Interviewer: The target is the 3-isopropylmalate dehydratase large subunit from Pseudomonas.

Target sequence: MRSILAVLSLLALAGCSSVPSDEVQPVPEKRLLAYQQATAHSTQLTVERDTGFLGAGCFVAFSIDRQLVARIGASESASFHVPPGTHVVGIGIDEEGDGLCSKGYLRRELAVTLAAGETGRFRILSDNRIGYDIRQLD

Starting minibinder: HLHHLLESIRQFLLEILIKIYEQVEEDYRRRGGDDDDEENYKQQVNQLFIYYQMVNYIFDRLMKLVQ

Computed backbone of the complex, before any changes:
Amino acid sequence: MRSILAVLSLLALAGCSSVPSDEVQPVPEKRLLAYQQATAHSTQLTVERDTGFLGAGCFVAFSIDRQLVARIGASESASFHVPPGTHVVGIGIDEEGDGLCSKGYLRRELAVTLAAGETGRFRILSDNRIGYDIRQLD
Amino acid sequence: HLHHLLESIRQFLLEILIKIYEQVEEDYRRRGGDDDDEENYKQQVNQLFIYYQMVNYIFDRLMKLVQ
Repeated sequence: MRSILAVLSLLALAGCSSVPSDEVQPVPEKRLLAYQQATAHSTQLTVERDTGFLGAGCFVAFSIDRQLVARIGASESASFHVPPGTHVVGIGIDEEGDGLCSKGYLRRELAVTLAAGETGRFRILSDNRIGYDIRQLD
Repeated sequence: HLHHLLESIRQFLLEILIKIYEQVEEDYRRRGGDDDDEENYKQQVNQLFIYYQMVNYIFDRLMKLVQ
């Protein structure tokens, strides 16, 4: 009991933010739900989720234009083929998640405009103050 | 052996967090859910979500150390 509490306290004191992963794995096909087929004029959207303390045991719901397109784990990446133009990318709670992974009120969105042939790159990160966040890397 | 003990402790802590969540949710529903209660409830649920993640992360690290 005391050792478990001491470990939990030390991690809280250390400050808990994610870092980019050195060993990124592709999101398995079972968790890729849309936009997996290239079309003649599609652009590419790539997302990569940090490793680290927060979120390690839960997936993050990833959406494009408010449609769920993937459930992304820590240290995972996925690519999507979307039409050129403006899209809204977003992250949220994994409603299919186990235990408390499906609970909470995380939601972040950002808009991106992609020209034909352009690749949009995004990073999902976390810390204990903001929960999950999504940032464009370009 | 030690891996089984650590896994049992992890599951126990996760179950406690889930039971606390169930109580928080029940209390919110009984209060009728006005705007101030809703914001406080969301903060409580988000804190429990964070602790749930902390437990899983800590025990994942501990299990790697004992291998």

Designer: Every structure and binding outcome here is a computed prediction, with no measured affinity behind it.

Interviewer: Does the binder mutation Y52→F help or hurt?

Designer: It hurts, by prediction. Y52, on the binder's second helix, rests against target G99, L100 and C101. Phenylalanine keeps the ring but lacks the hydroxyl, and the candidate has no reliable placement on the target. I infer that the hydroxyl matters, so the starting sequence remains the working design.

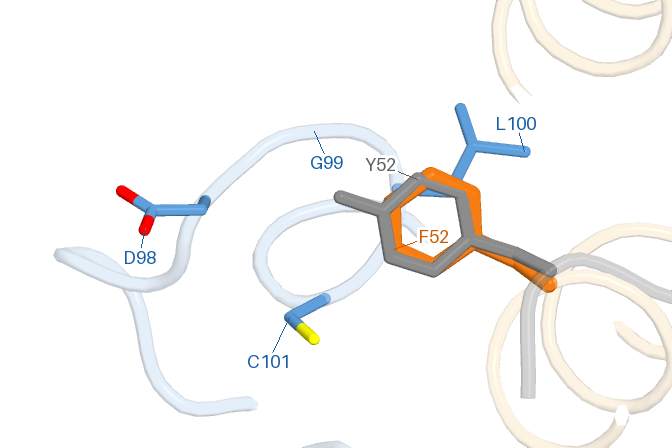
Y52→F beside target D98, G99, L100 and C101, with the old side chain gray, the new one orange and target residues blue. Throughout, dashed lines are the polar contacts of just the one model drawn; the description keeps to bonds found in a majority of the models.

Interviewer: Tell me whether the K42→R candidate gains or loses affinity for the target.

Designer: It loses predicted affinity. K42, on the second helix, lies against target Y105. Arginine keeps the positive charge, yet the modelled complex becomes uncertain. The contacts don't explain why, and lysine stays.

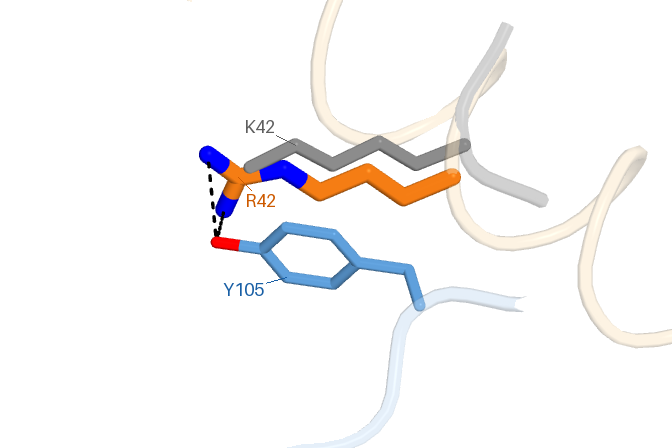
K42→R beside target Y105.

Interviewer: Should I expect N46→I to leave binding intact, or change it?

Designer: Expect a change for the worse. One helical turn past binder K42, N46 hydrogen-bonds to the backbone of target Y105. An isoleucine side chain cannot make that bond, which may be why this candidate finds no dependable position.

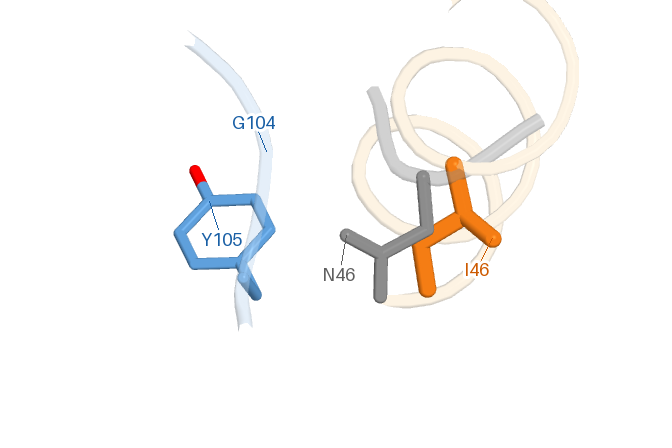
N46→I beside target G104 and Y105.

Interviewer: Pick the right word for the F49→H candidate's binding: stronger or weaker?

Designer: Much stronger, in the model. F49, midway along the second helix, touches target I93, C101 and Y132. Histidine keeps those contacts, reaches C58, and hydrogen-bonds to Y132 and the backbone of L100 and K103. Elsewhere, binder L17 meets target L8, and binder I50 meets target N128. The pocket seems to suit a ring that can also satisfy its polar groups. This becomes the working design.

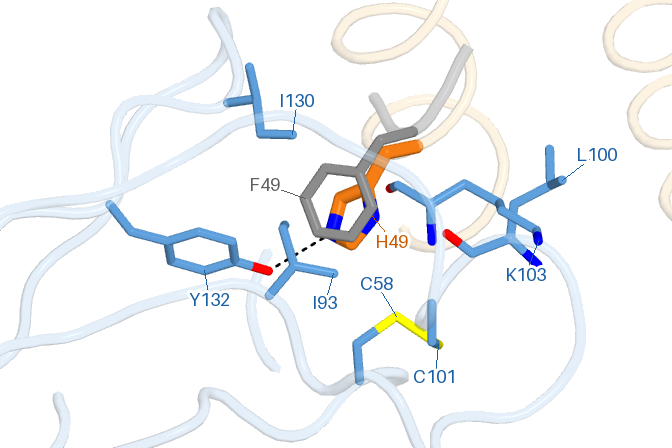
F49→H among target C58, I93, L100, C101, K103 and Y132.

Interviewer: Does L48→A help or hurt?

Designer: Neither, as computed. Next door to binder H49, leucine only grazes target L100, and so does alanine. Binder L17 and M54 lose contact with target L8 and A12, respectively, at no apparent cost, which suggests those contacts are peripheral. The mutation isn't kept.

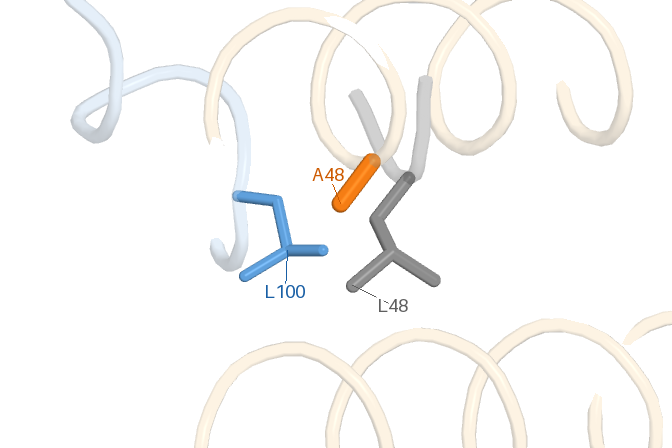
L48→A near target L100.

Interviewer: Does the H49→I candidate gain or lose affinity?

Designer: It is predicted to lose affinity. Isoleucine leans on target L100 and K103, but gives up histidine's hydrogen bonds and its contacts with C58, I93, C101 and Y132. Binder I50 also trades target N128 for L54. A branched hydrocarbon seems a poor substitute for the polar ring, so H49 stays.

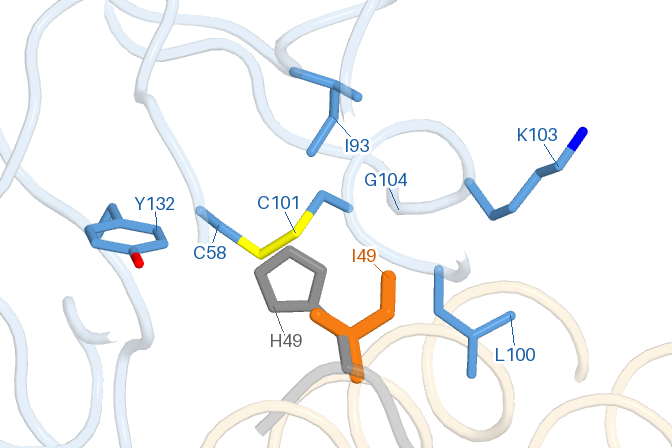
H49→I among target C58, I93, L100, C101, K103 and Y132.

Interviewer: Should I expect N46→P to preserve binding, or change it?

Designer: Expect it to get far worse. Asparagine's bond to the target Y105 backbone is forfeited, and no trustworthy complex emerges. Proline also lacks the backbone NH that a helix relies on, so it probably distorts the helix carrying most of the interface.

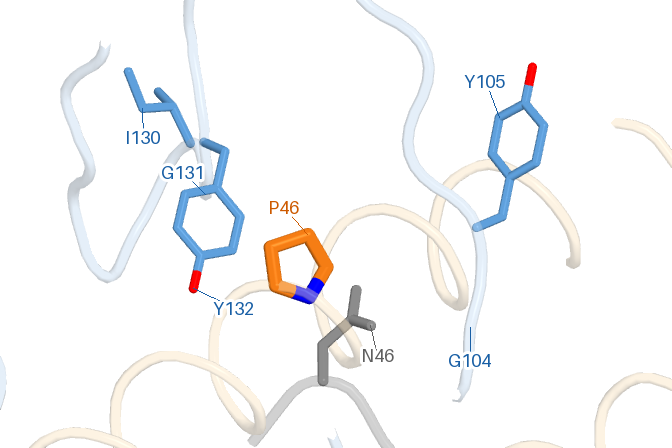
N46→P near target G104, Y105, I130, G131 and Y132.

Interviewer: And the V55→I candidate: stronger or weaker?

Designer: Neither; predicted binding is about equal. V55, later in the second helix, just brushes target L11, and isoleucine has no lasting contact. Binder I50 picks up target G131 and binder Q53 leans on target Y132, while binder M54 leaves target A12. With no net benefit, valine stays.

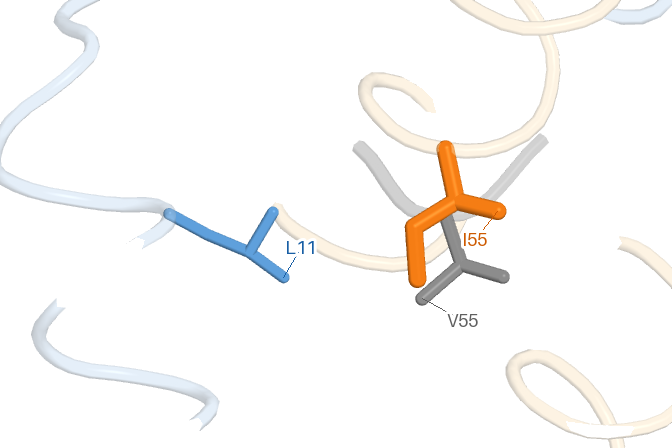
V55→I near target L11.

Interviewer: Do H49→D and Y57→R together help or hurt?

Designer: They hurt badly in the prediction. The candidate gives up both the histidine in the pocket and the tyrosine lying against target G52, F53 and A56, and its placement is unresolved. Burying aspartate's charge could be costly, as could replacing an aromatic ring with arginine, but I can't divide the blame.

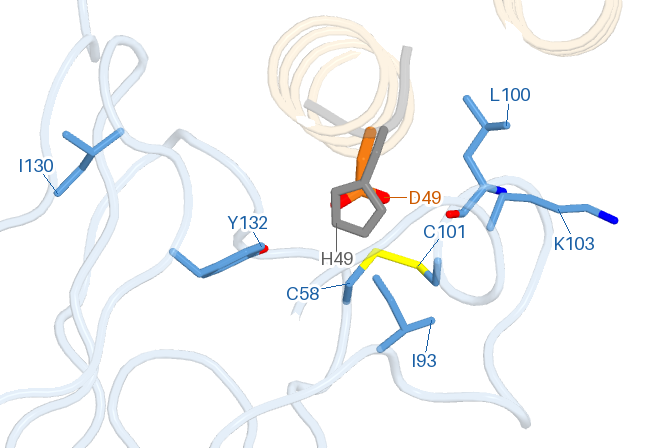
H49→D among target C58, I93, L100, C101, K103 and Y132.

Interviewer: Tell me whether K42→V with N46→Y gains or loses affinity.

Designer: Neither; computed affinity is about unchanged, although the binder shifts. Both positions leave target Y105. V42 skims target R108, I130 and G131, while Y46 hydrogen-bonds to target S126 and lies along D127, N128, G131 and Y132. Binder V45 loses target K103 and Y105, and binder Y21 gains a bond to the target G104 backbone. The new contacts appear to offset the old, so K42 and N46 are replaceable together in another arrangement. Neither mutation is carried forward.

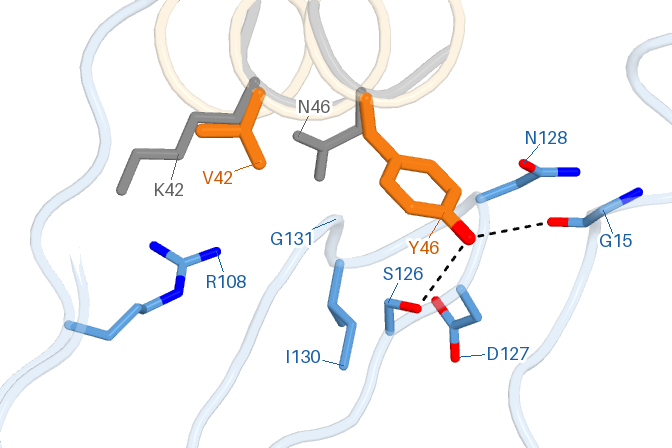
N46→Y and K42→V, with the old binder laid onto the new pose, near target R108, S126, D127, N128, I130 and G131.

Interviewer: Should I expect Y52→A to leave binding intact, or change it?

Designer: Expect a large change for the worse. Alanine removes the ring that covers target G99, L100 and C101, and the model cannot settle the binder anywhere convincing. Taken with the phenylalanine result, that suggests both ring and hydroxyl contribute.

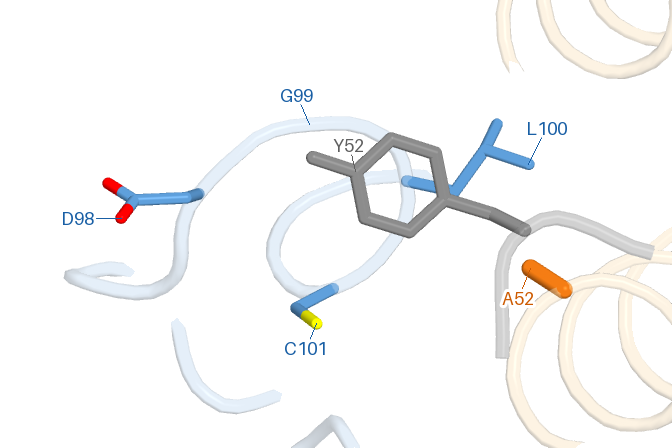
Y52→A beside target D98, G99, L100 and C101.

Interviewer: Pick the word for L14→Q with K19→R: stronger or weaker?

Designer: Stronger, by prediction. Both sit on the first helix, with no steady hold on the target before or after. Elsewhere, binder N56 now touches target G57 and hydrogen-bonds to its backbone, while binder L17 and M54 lose target L8 and A12. The effect is presumably indirect, and I can't credit either mutation alone. Both enter the working design.

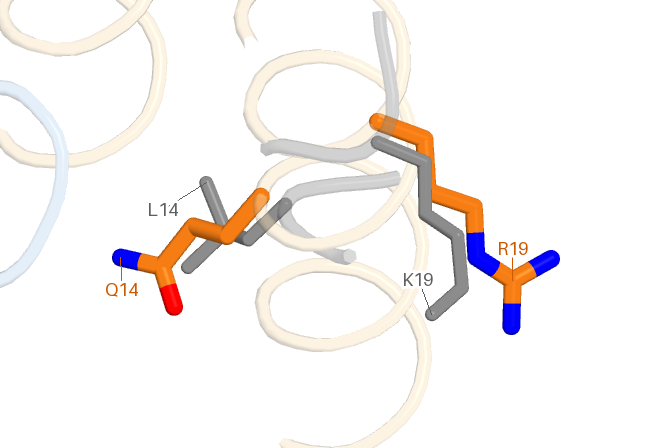
L14→Q and K19→R, with no target residue close enough to be drawn.

Interviewer: Does Y21→W help or hurt?

Designer: Neither, in the model. From the first helix, either ring rests against target L100 and K103, so there seems to be room for a larger aromatic. Binder Y41 gains a hydrogen bond to target Y105, and binder Y51 reaches target A12, without a clear benefit. Tyrosine stays.

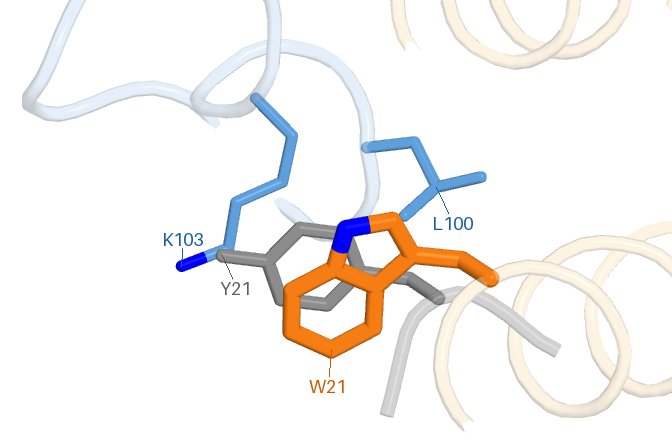
Y21→W beside target L100 and K103.

Interviewer: Does the candidate with Y41→I and Y57→I gain or lose affinity?

Designer: It loses a great deal of predicted affinity. These tyrosines flank the second helix's binding face, Y41 against target Y105 and Y57 against target G52, F53 and A56. With isoleucines, there is no credible docked structure. Flat rings may suit these loops better, but position 57 only ever changes alongside another, so its own share is unknown.

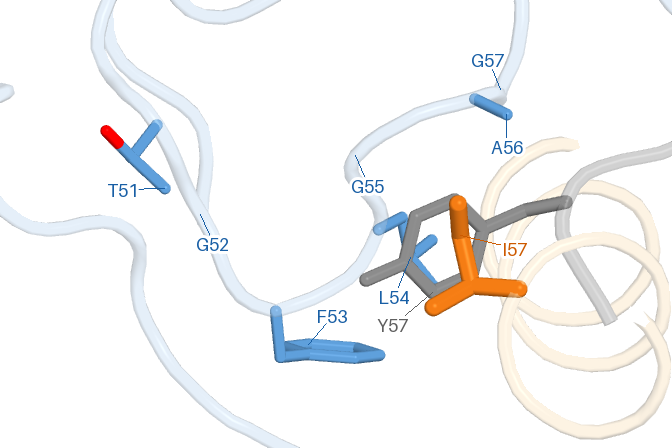
Y57→I beside the target loop from T51 to G57.

Interviewer: Should I expect N46→E to preserve binding, or change it?

Designer: Expect it to weaken. In the working design, N46 bonds to the target Y105 backbone and touches Y105 and L106. Glutamate bonds to the backbone of both and touches target G104 and Y105, but binder H49 loses its bond and contact with target Y132. The longer, charged side chain may gain locally at the pocket's expense, so asparagine stays.

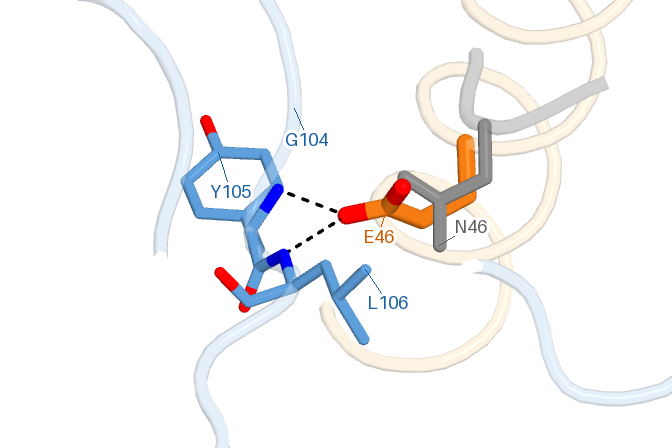
N46→E beside target G104, Y105 and L106.

Interviewer: Is the I50→M candidate's binding stronger or weaker?

Designer: Stronger, as computed. Beside binder H49, isoleucine touches target N128 and G131. Methionine instead reaches target L54 and Y132, and binder Q53 gains a hydrogen bond to the target F53 backbone. A flexible, unbranched side chain plausibly fits those more hydrophobic partners better. M50 joins the working design.

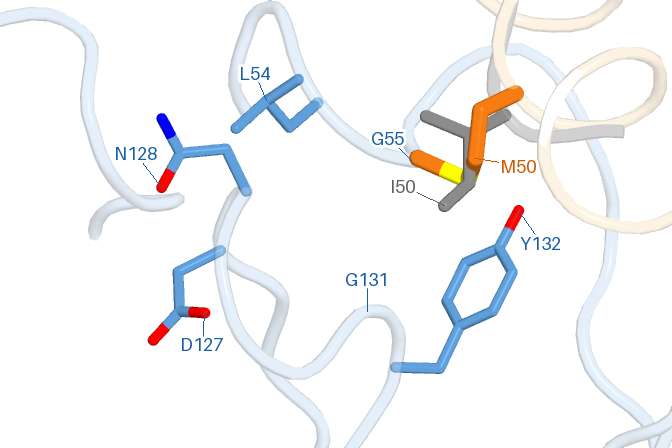
I50→M among target L54, G55, N128, G131 and Y132.

Interviewer: Does E25→K help or hurt?

Designer: Neither, by prediction. This first-helix position makes no persistent target contact with either charge. Binder M50 loses target L54 at no evident cost, so that contact alone may not explain methionine's advantage. Glutamate stays.

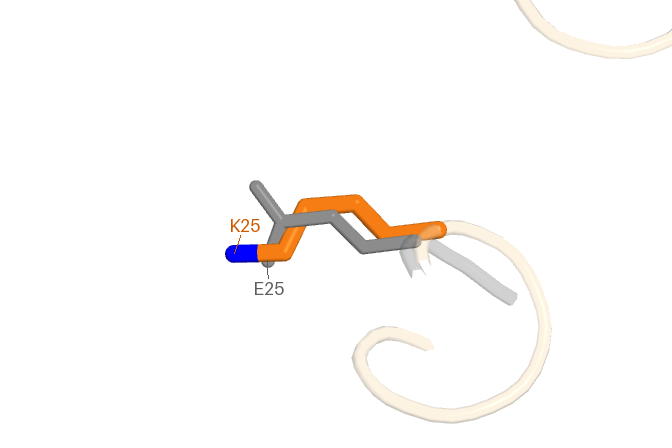
E25→K, with no target residue close enough to be drawn.

Interviewer: Tell me whether Q23→L gains or loses affinity.

Designer: Neither; modelled affinity is about the same. Glutamine and leucine both stay clear of the target at this first-helix position, so the added hydrophobicity has nothing there to work with. The mutation isn't kept.

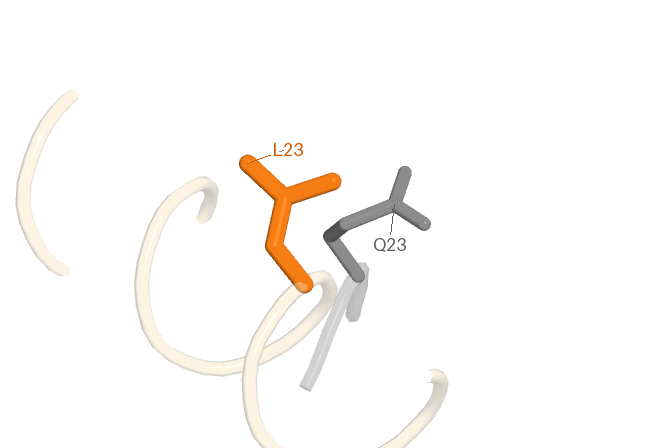
Q23→L, with no target residue close enough to be drawn.

Interviewer: Which design comes out best overall?

Designer: The one carrying L14→Q, K19→R, F49→H and I50→M. It is predicted to bind far better than the start, with a confidently modelled interface.

Final sequence: HLHHLLESIRQFLQEILIRIYEQVEEDYRRRGGDDDDEENYKQQVNQLHMYYQMVNYIFDRLMKLVQ

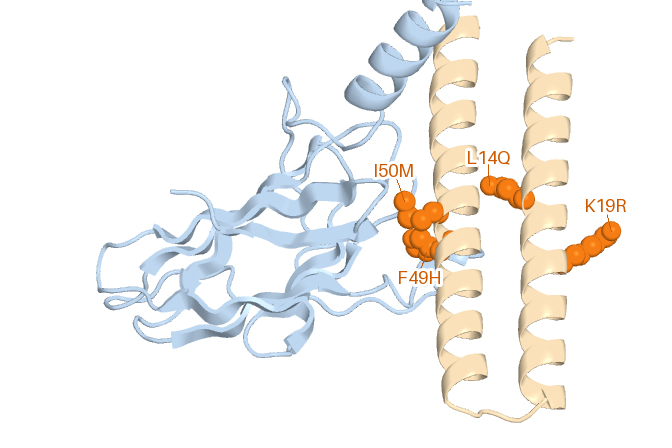
The whole final complex, with the target pale blue, the binder pale orange and side chains that differ from the start as orange spheres.

Interviewer: What does this target want from a binder?

Designer: The predictions favor a helix that combines ring contacts with hydrogen bonds to the target's loop backbones. At its center they favor histidine at 49, bonding to target L100, K103 and Y132, and methionine at 50, against target L54 and Y132. Position 52 prefers tyrosine, which covers target G99 to C101 and, in the final model, hydrogen-bonds to target D98, a possible reason its hydroxyl matters.

Around that core, binder Q53 bonds to the backbone of target F53, G55, A56 and G57, helped at G57 by binder N56. Binder M54, Y57 and I58 gather around target F53, and binder Y41, K42, V45 and N46 around target Y105. From the first helix, I18 and an aromatic at 21 cover target L100. Several of these positions are never varied, so their roles rest on contacts alone.

The predictions disfavor phenylalanine or alanine at 52, phenylalanine or isoleucine at 49, arginine at 42, and isoleucine, glutamate or especially proline at 46. They also go strongly against charging 49 and 57 together, or replacing both flanking tyrosines with isoleucine. The mutations at 23, 25, 48 and 55 make little predicted difference, though Q14 with R19 suggests that residues away from the interface can still matter.